# Substitutions in a nanobody against an ABM domain-containing protein

The target is an ABM domain-containing protein, or possibly one domain of it: MINIVAKITPNAALFTECKGRLQQMLQPTLAEPGCIRFELYEDLDQQCLFLIEKFASQAALDEHYQQPYVKEVFAFYESALALPVEINKLHMI

The starting binder is a nanobody of 123 residues: EVQLVESGGGVVQPGRSLRLSCAASGFTISDYNMHWVRQAPGKGLEWIGNILRDGTTYYNPSLKSLVTISRDDSTNTLYLQMNSLRAEDTAIYYCARLVALIGGEVYPGGSSWGKGTLVTVSS

Co-folded model of the target and the binder:
């Protein structure tokens, strides 16, 4: 089990577009056999987005990163994020 | 194709200033948020800061008083100005189009990185 919290901090002018692109990624990700949880949240006060993710294995996560809809989001990040994307792998306690 | 070439490194005495350059080809630098990172000997990568498409800059809080990032769109070149250099600033310095923090560690994205330029701060 791989648990992930990702923090995405877009340029302020691109927040709504970034949110929309992440929203469009939700259904295809949830349809992946190895995806157990994939939820999107926003913090309107700080204008950032969070993904709460759980994948069955590292191999399942690697397959997720190879999907064309995920690659499109990462290409968008190159011109749209104010801060580096933060991806944290977590262990349940 | 996409290329980033860092230059301007060398041996410099403590207390001096140094400006590094990153020449970009294969893309227009002002269409991307550009980053500087560095790697000191025996340490992981450290994010220095960025410059966004609109010219806004963000810096690592531990470095923000010591560095300035700028770019020249007419020459497609990114700059890092470093002031009051210390021995701990000895590192290989890289520019990049995408940086991610994974498990608290800095990683280059799938985009091109340069090969880096070595800065050695030595008395």
């Amino acid at each position: 089990m791989i648990n992930i919290v990702a923090k995405i901090t877009p340029n302020a002018a691109l927040f709504t577009e970034c949110k929309g692109r992440l929203q469009q990624m939700l259904q295809p990700t949830l349809a992946e056999p190895g995806c157990i949880r994939f939820e999107l949240y926003e913090d309107l006060d700080q204008q950032c987005l969070f993904l709460i993710e759980k994948f069955a294995s590292q191999a399942a996560l690697d397959e997720h990163y190879q999907q064309p809809y995920v690659k499109e989001v990462f290409a968008f990040y190159e011109s749209a994020l104010a801060l580096p994307v933060e991806i944290n792998k977590l262990h349940m306690i | 194709e996409v290329q980033l070439v860092e230059s301007g490194g060398g041996v410099v005495q403590p207390g001096r200033s140094l400006r590094l350059s990153c020449a970009a080809s294969g893309f227009t630098i002002s269409d991307y948020n550009m980053h500087w990172v560095r790697q000191a000997p025996g340490k992981g990568l450290e994010w220095i800061g960025n410059i966004l498409r609109d010219g806004t800059t963000y810096y690592n809080p531990s470095l923000k008083s010591l560095v300035t990032i700028s770019r020249d769109d007419s020459t497609n070149t990114l700059y890092l100005q470093m002031n009051s250099l210390r021995a701990e600033d000895t590192a290989i310095y890289y520019c990049a189009r995408l940086v991610a923090l994974i498990g608290g560690e800095v990683y280059p994205g799938g985009s091109s990185w340069g090969k880096g330029t070595l800065v050695t701060v030595s008395s």

The site on the target runs from a helix (F74, Y77, E78, S79) through a loop (L81 to P84) into a strand (V85 to K89), with N11 and L14 nearby. The nanobody's CDR1 and CDR2 meet the helix end and the loop, while CDR3 reaches from the helix to the strand. Positions are numbered sequentially along each chain, not by an antibody scheme. All structures and binding outcomes here are computed, not measured. The starting design is the first lead.

1. What does R to N at position 53 do? Predicted binding is about the same, and the current lead stays. In CDR2, R53 rests against target S79 and hydrogen bonds to its backbone, whereas the shorter N53 only grazes target N11 and S79. The arginine's contacts seem to count for little.

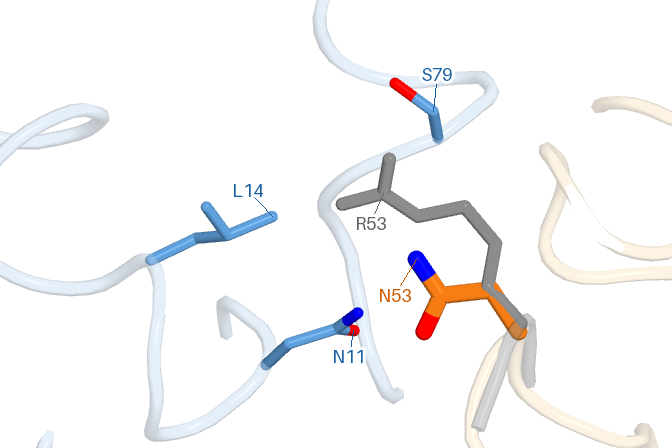
R to N at position 53 beside target N11, L14 and S79, with the old side chain gray, the new one orange and target residues blue. Here and below, any dashes link polar atoms that lie close in one sampled model; a bond that most other predictions lack is treated as absent in the text.

2. How does a design with V to L at position 99 and L to K at position 101 fare? It is a poorer predicted binder and is set aside. Both original CDR3 residues lie against target P84, and L101 also contacts target E86 and pairs its backbone with target V85 and I87. The new design cannot be placed reliably on the target. A charge beside the nonpolar proline may be unwelcome, but either substitution could be responsible.

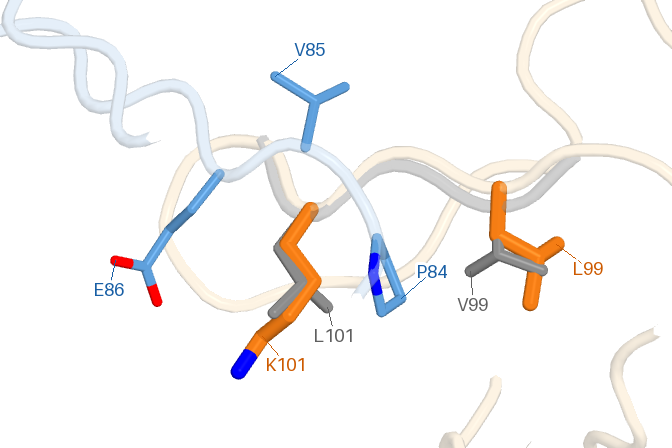
V to L at position 99 and L to K at position 101, with target P84, V85 and E86.

3. What if R to N at position 53 comes with Y to L at position 58? Predicted binding is essentially unchanged, so neither is kept. This time N53 retains the hydrogen bond to the backbone of target S79. In CDR2, L58 still meets target A82 but gives up the tyrosine's contact with target L83, and binder N33 no longer rests on target S79. This part of the interface appears to tolerate smaller side chains.

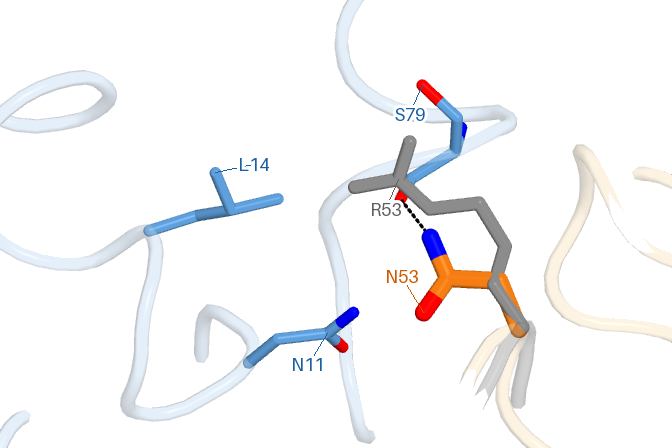
R to N at position 53, with target N11, L14 and S79.

4. What follows from R to Y at position 53 with V to L at position 99? Predicted binding is much weaker, and the current lead stands. R53 had touched target S79 and V99 target P84, but the new model is too uncertain to show what replaces those contacts. L99 is shared with design 2, which makes it a suspect without clearing the tyrosine.

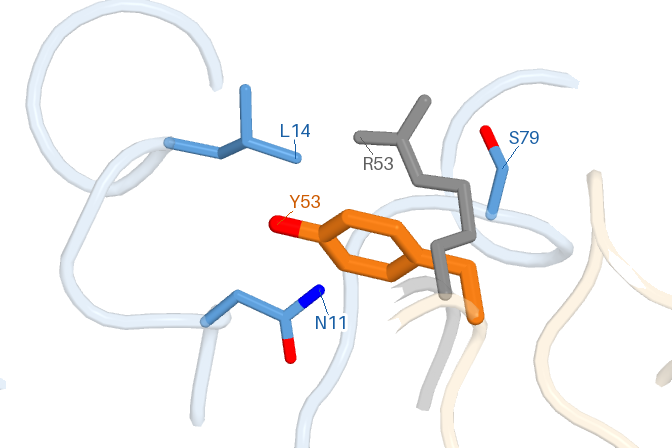
R to Y at position 53, with target N11, L14 and S79.

5. How do Y to S at position 32 and R to S at position 53 compare with the current lead? The design is a comparable predicted binder and is not adopted. The small serines only brush target E78 and S79, where Y32 of CDR1 and R53 had packed. Binder L98 also loses target Y77, and binder S111 its hydrogen bond to target E78. These contacts appear dispensable in this background.

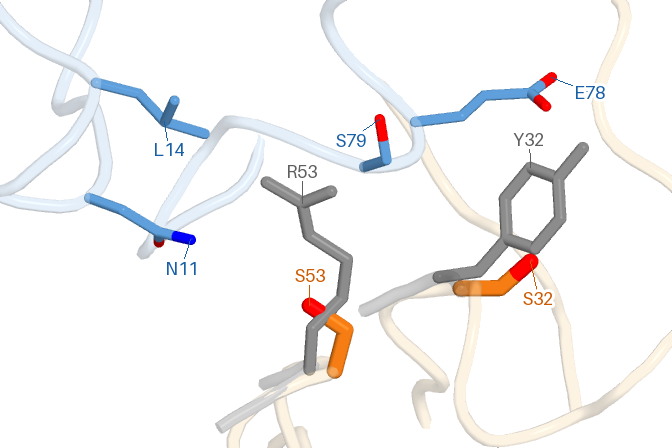
Y to S at position 32 and R to S at position 53, with target N11, L14, E78 and S79.

6. What comes of N to Y at position 33 with L to I at position 101? The result is a far poorer predicted binder, and both are dropped. In CDR1, N33 hydrogen bonds to target N11 and the backbones of target E78 and L81, while L101 lies along the target strand. No dependable arrangement emerges for the new design. A large ring may crowd the polar niche at 33, or isoleucine's branching may fit the strand badly.

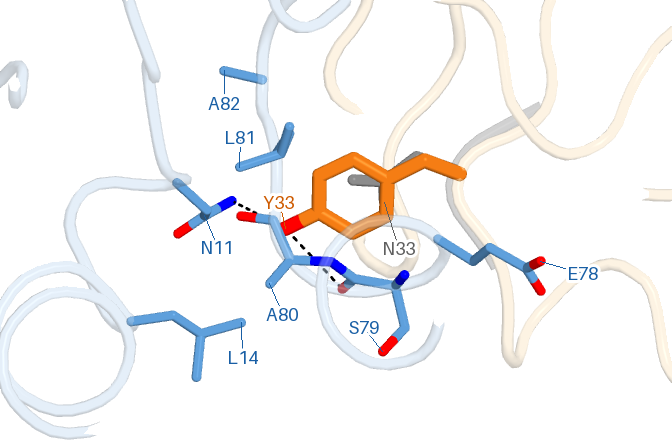
N to Y at position 33, with target N11, L14 and E78 through A82.

7. What is the effect of G to D at position 103? Predicted binding is stronger, and this design becomes the current lead. Like the glycine, D103 in CDR3 pairs its backbone with target I87, but it adds a hydrogen bond to the backbone of target K89. A short polar side chain plausibly secures the loop farther along the strand.

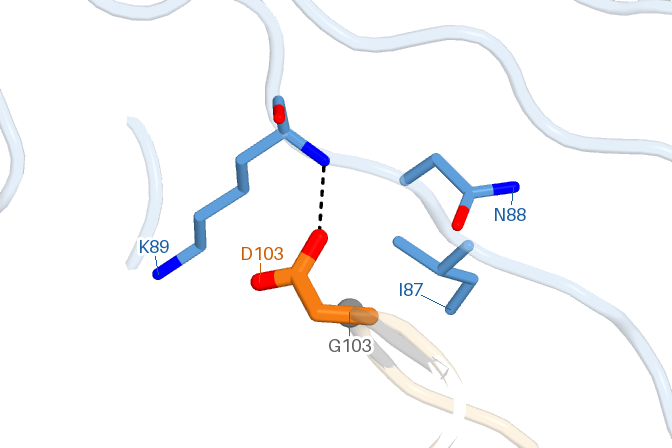
G to D at position 103, with target I87, N88 and K89.

8. Where do N to T at position 33 and D to N at position 103 take the design? It is a better predicted binder, and both carry forward. T33 keeps the bonds to the backbones of target E78 and L81 but loses the one to target N11. N103 keeps the aspartate's hydrogen bonds and also settles against target K89. Neither substitution can be credited alone, though a negative charge at 103 seems unnecessary.

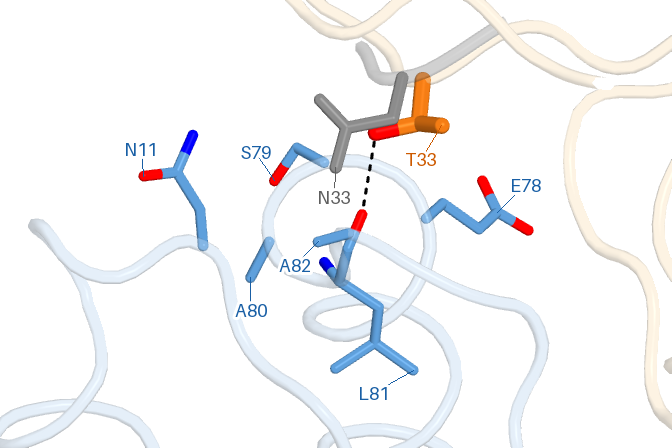
N to T at position 33, with target N11 and E78 through A82.

9. What happens with L to R at position 98 and A to S at position 100? Predicted binding is weaker, so design 8 remains the current lead. L98 lies against target Y77 and E78, whereas R98 leaves Y77 for target F74, touching it and bonding to its backbone. S100, like the alanine, hardly meets the target, and binder V99 loses a backbone bond to target V85. A charge may suit this aromatic patch poorly, although the two substitutions are not separated.

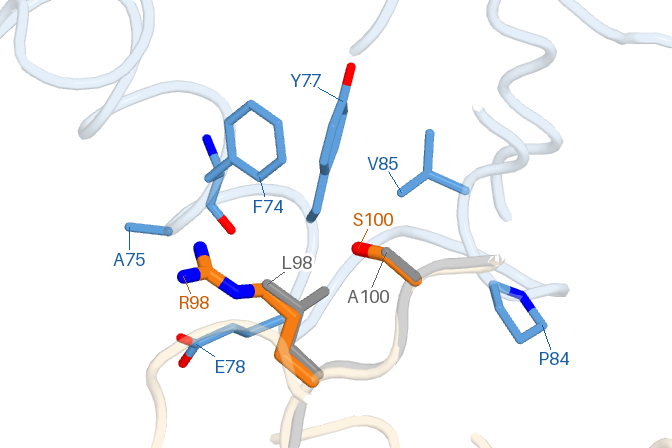
L to R at position 98 and A to S at position 100, with target F74, Y77, E78, P84 and V85.

10. How does L to F at position 98 with I to L at position 102 turn out? This is a better predicted binder and the new lead. F98 keeps target Y77 and E78 and also reaches target F74 and V85. L102 sits against target I87 and K89, which the isoleucine only skimmed. Fuller nonpolar packing seems to outweigh the loss of binder V99's backbone bond to target V85 and binder N103's packing against target K89.

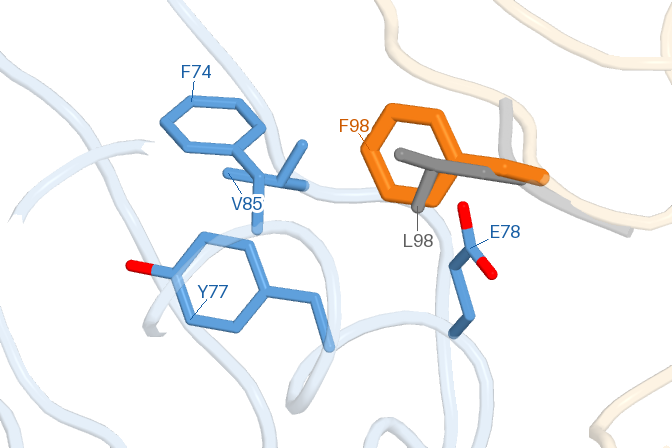
L to F at position 98, with target F74, Y77, E78 and V85.

11. What do F to V at position 98 and V to L at position 99 produce? Predicted binding is far weaker, and neither is retained. CDR3 rearranges: V98 moves to target P84, formerly the partner of V99, while L99 takes up target F74 and E78 and a backbone bond to target V85. Binder H35 and A100 gain contacts, and binder L101 loses target E86. The new contacts apparently cannot replace those of the ring.

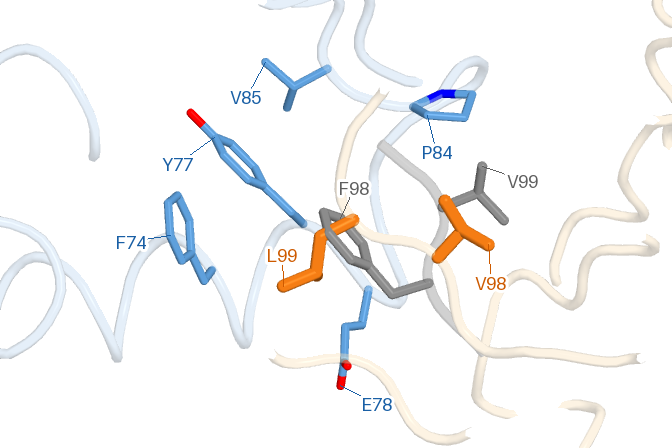
F to V at position 98 and V to L at position 99, with target F74, Y77, E78, P84 and V85.

12. What does F to L at position 98 do alone? It gives a much poorer predicted binder, so F98 stays. Leucine still touches target F74, Y77 and E78 but misses target V85, and binder V99 regains its backbone bond to that valine. This isolates the value of F98 in the current lead, probably because its broad ring bridges helix and strand.

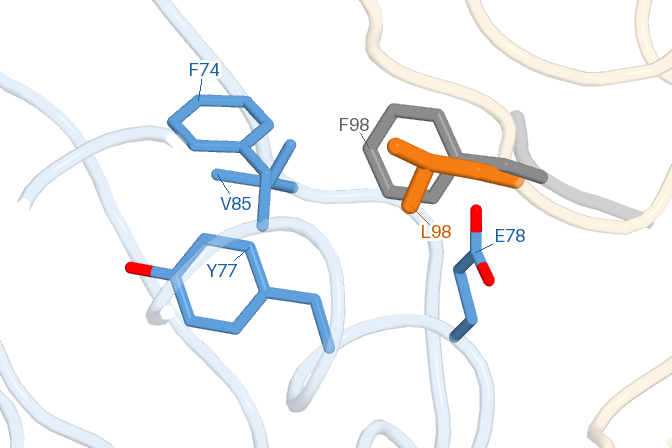
F to L at position 98, with target F74, Y77, E78 and V85.

13. How does Y to H at position 32 fare? Predicted binding is weaker, and the current lead is unchanged. Y32 leans on target E78, while the smaller histidine only grazes target E78 and S79. Serine gave up similar packing in design 5 without evident cost, so that loss alone does not explain the result. The background or histidine itself may matter.

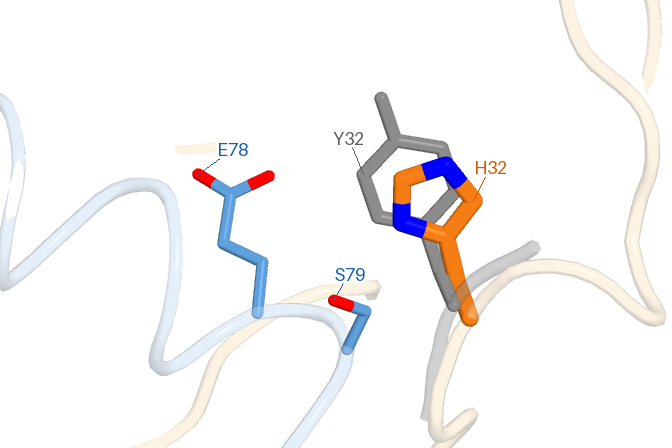
Y to H at position 32, with target E78 and S79.

14. What about A to W at position 100? Predicted binding holds about level, and alanine is kept. A100 scarcely reaches target P84 and V85. Tryptophan makes contact with target I87, but binder L101 loses target P84, so gain and loss may cancel.

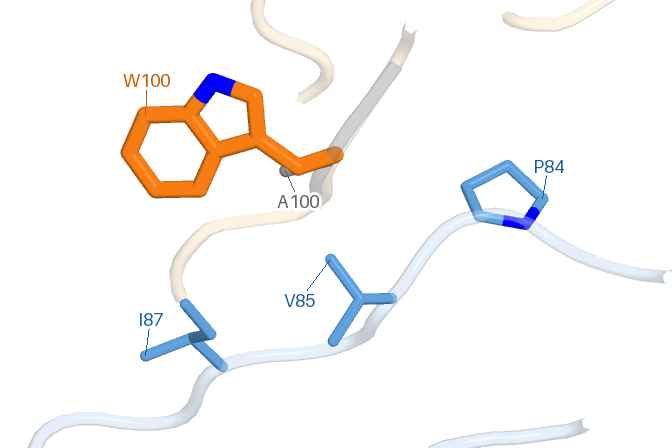
A to W at position 100, with target P84, V85 and I87.

15. What results from L to D at position 102? The design is a far poorer predicted binder and is discarded. L102 packs against target I87 and K89, whereas aspartate hardly reaches either. Despite the lysine's positive charge, this spot seems to favor a nonpolar partner for the isoleucine and the lysine's hydrocarbon stem.

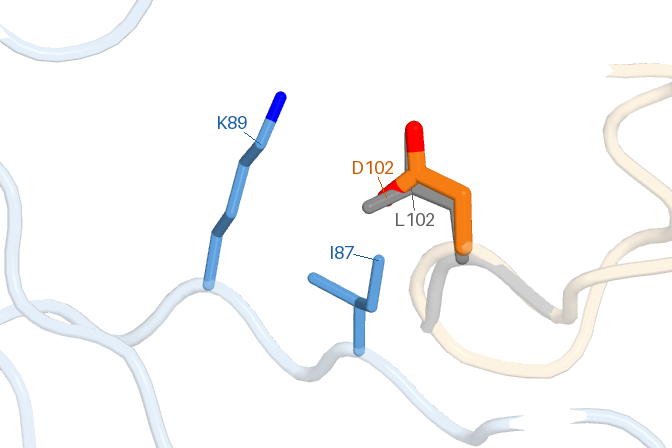
L to D at position 102, with target I87 and K89.

16. What is the outcome of Y to R at position 32 with L to N at position 101? Predicted binding is much weaker, and the current lead stays. Y32 had packed against target E78 and L101 against target P84 and E86, but the new complex is too uncertain to read. Losing nonpolar surface at 101 is one possible cause, and the arginine is another.

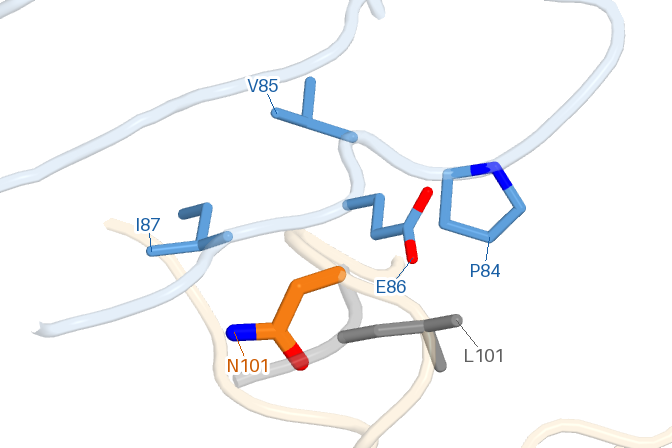
L to N at position 101, with target P84, V85, E86 and I87.

The best overall is design 10: EVQLVESGGGVVQPGRSLRLSCAASGFTISDYTMHWVRQAPGKGLEWIGNILRDGTTYYNPSLKSLVTISRDDSTNTLYLQMNSLRAEDTAIYYCARFVALLNGEVYPGGSSWGKGTLVTVSS

It differs from the start by T33, F98, L102 and N103, and is a far better predicted binder with a confidently modelled interface.

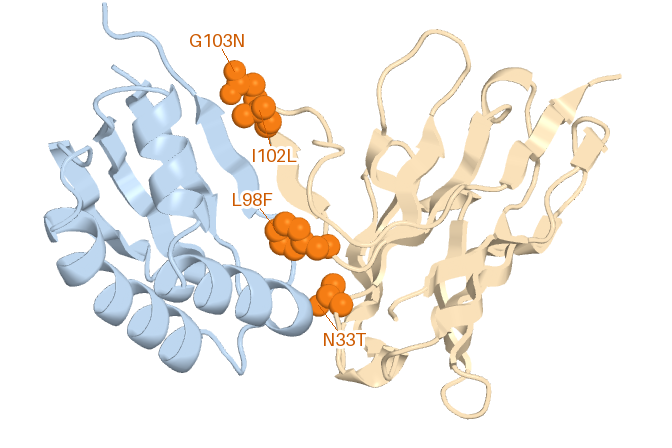
The whole final complex, with the target pale blue, the binder pale orange and side chains that differ from the start as orange spheres.

The predictions favor a binder whose CDR3 covers the target's nonpolar surface and pairs with its strand. The clearest preferences are phenylalanine at 98 between target F74, Y77 and V85, a nonpolar side chain at 102 against target I87 and K89, and a short hydrogen-bonding residue at 103. In the best model, binder T33 holds the target backbone at the helix end, R97 forms a salt bridge with target E78, and W47 and CDR2 cover the target loop. Binder positions 53, 58 and 100 tolerate some variation.

The predictions disfavor leucine in place of the ring at 98, aspartate at 102 and histidine at 32. They also lean toward keeping V99 and L101 against target P84, and away from valine or arginine at 98 and a bulky ring at 33, although that evidence comes only from paired substitutions.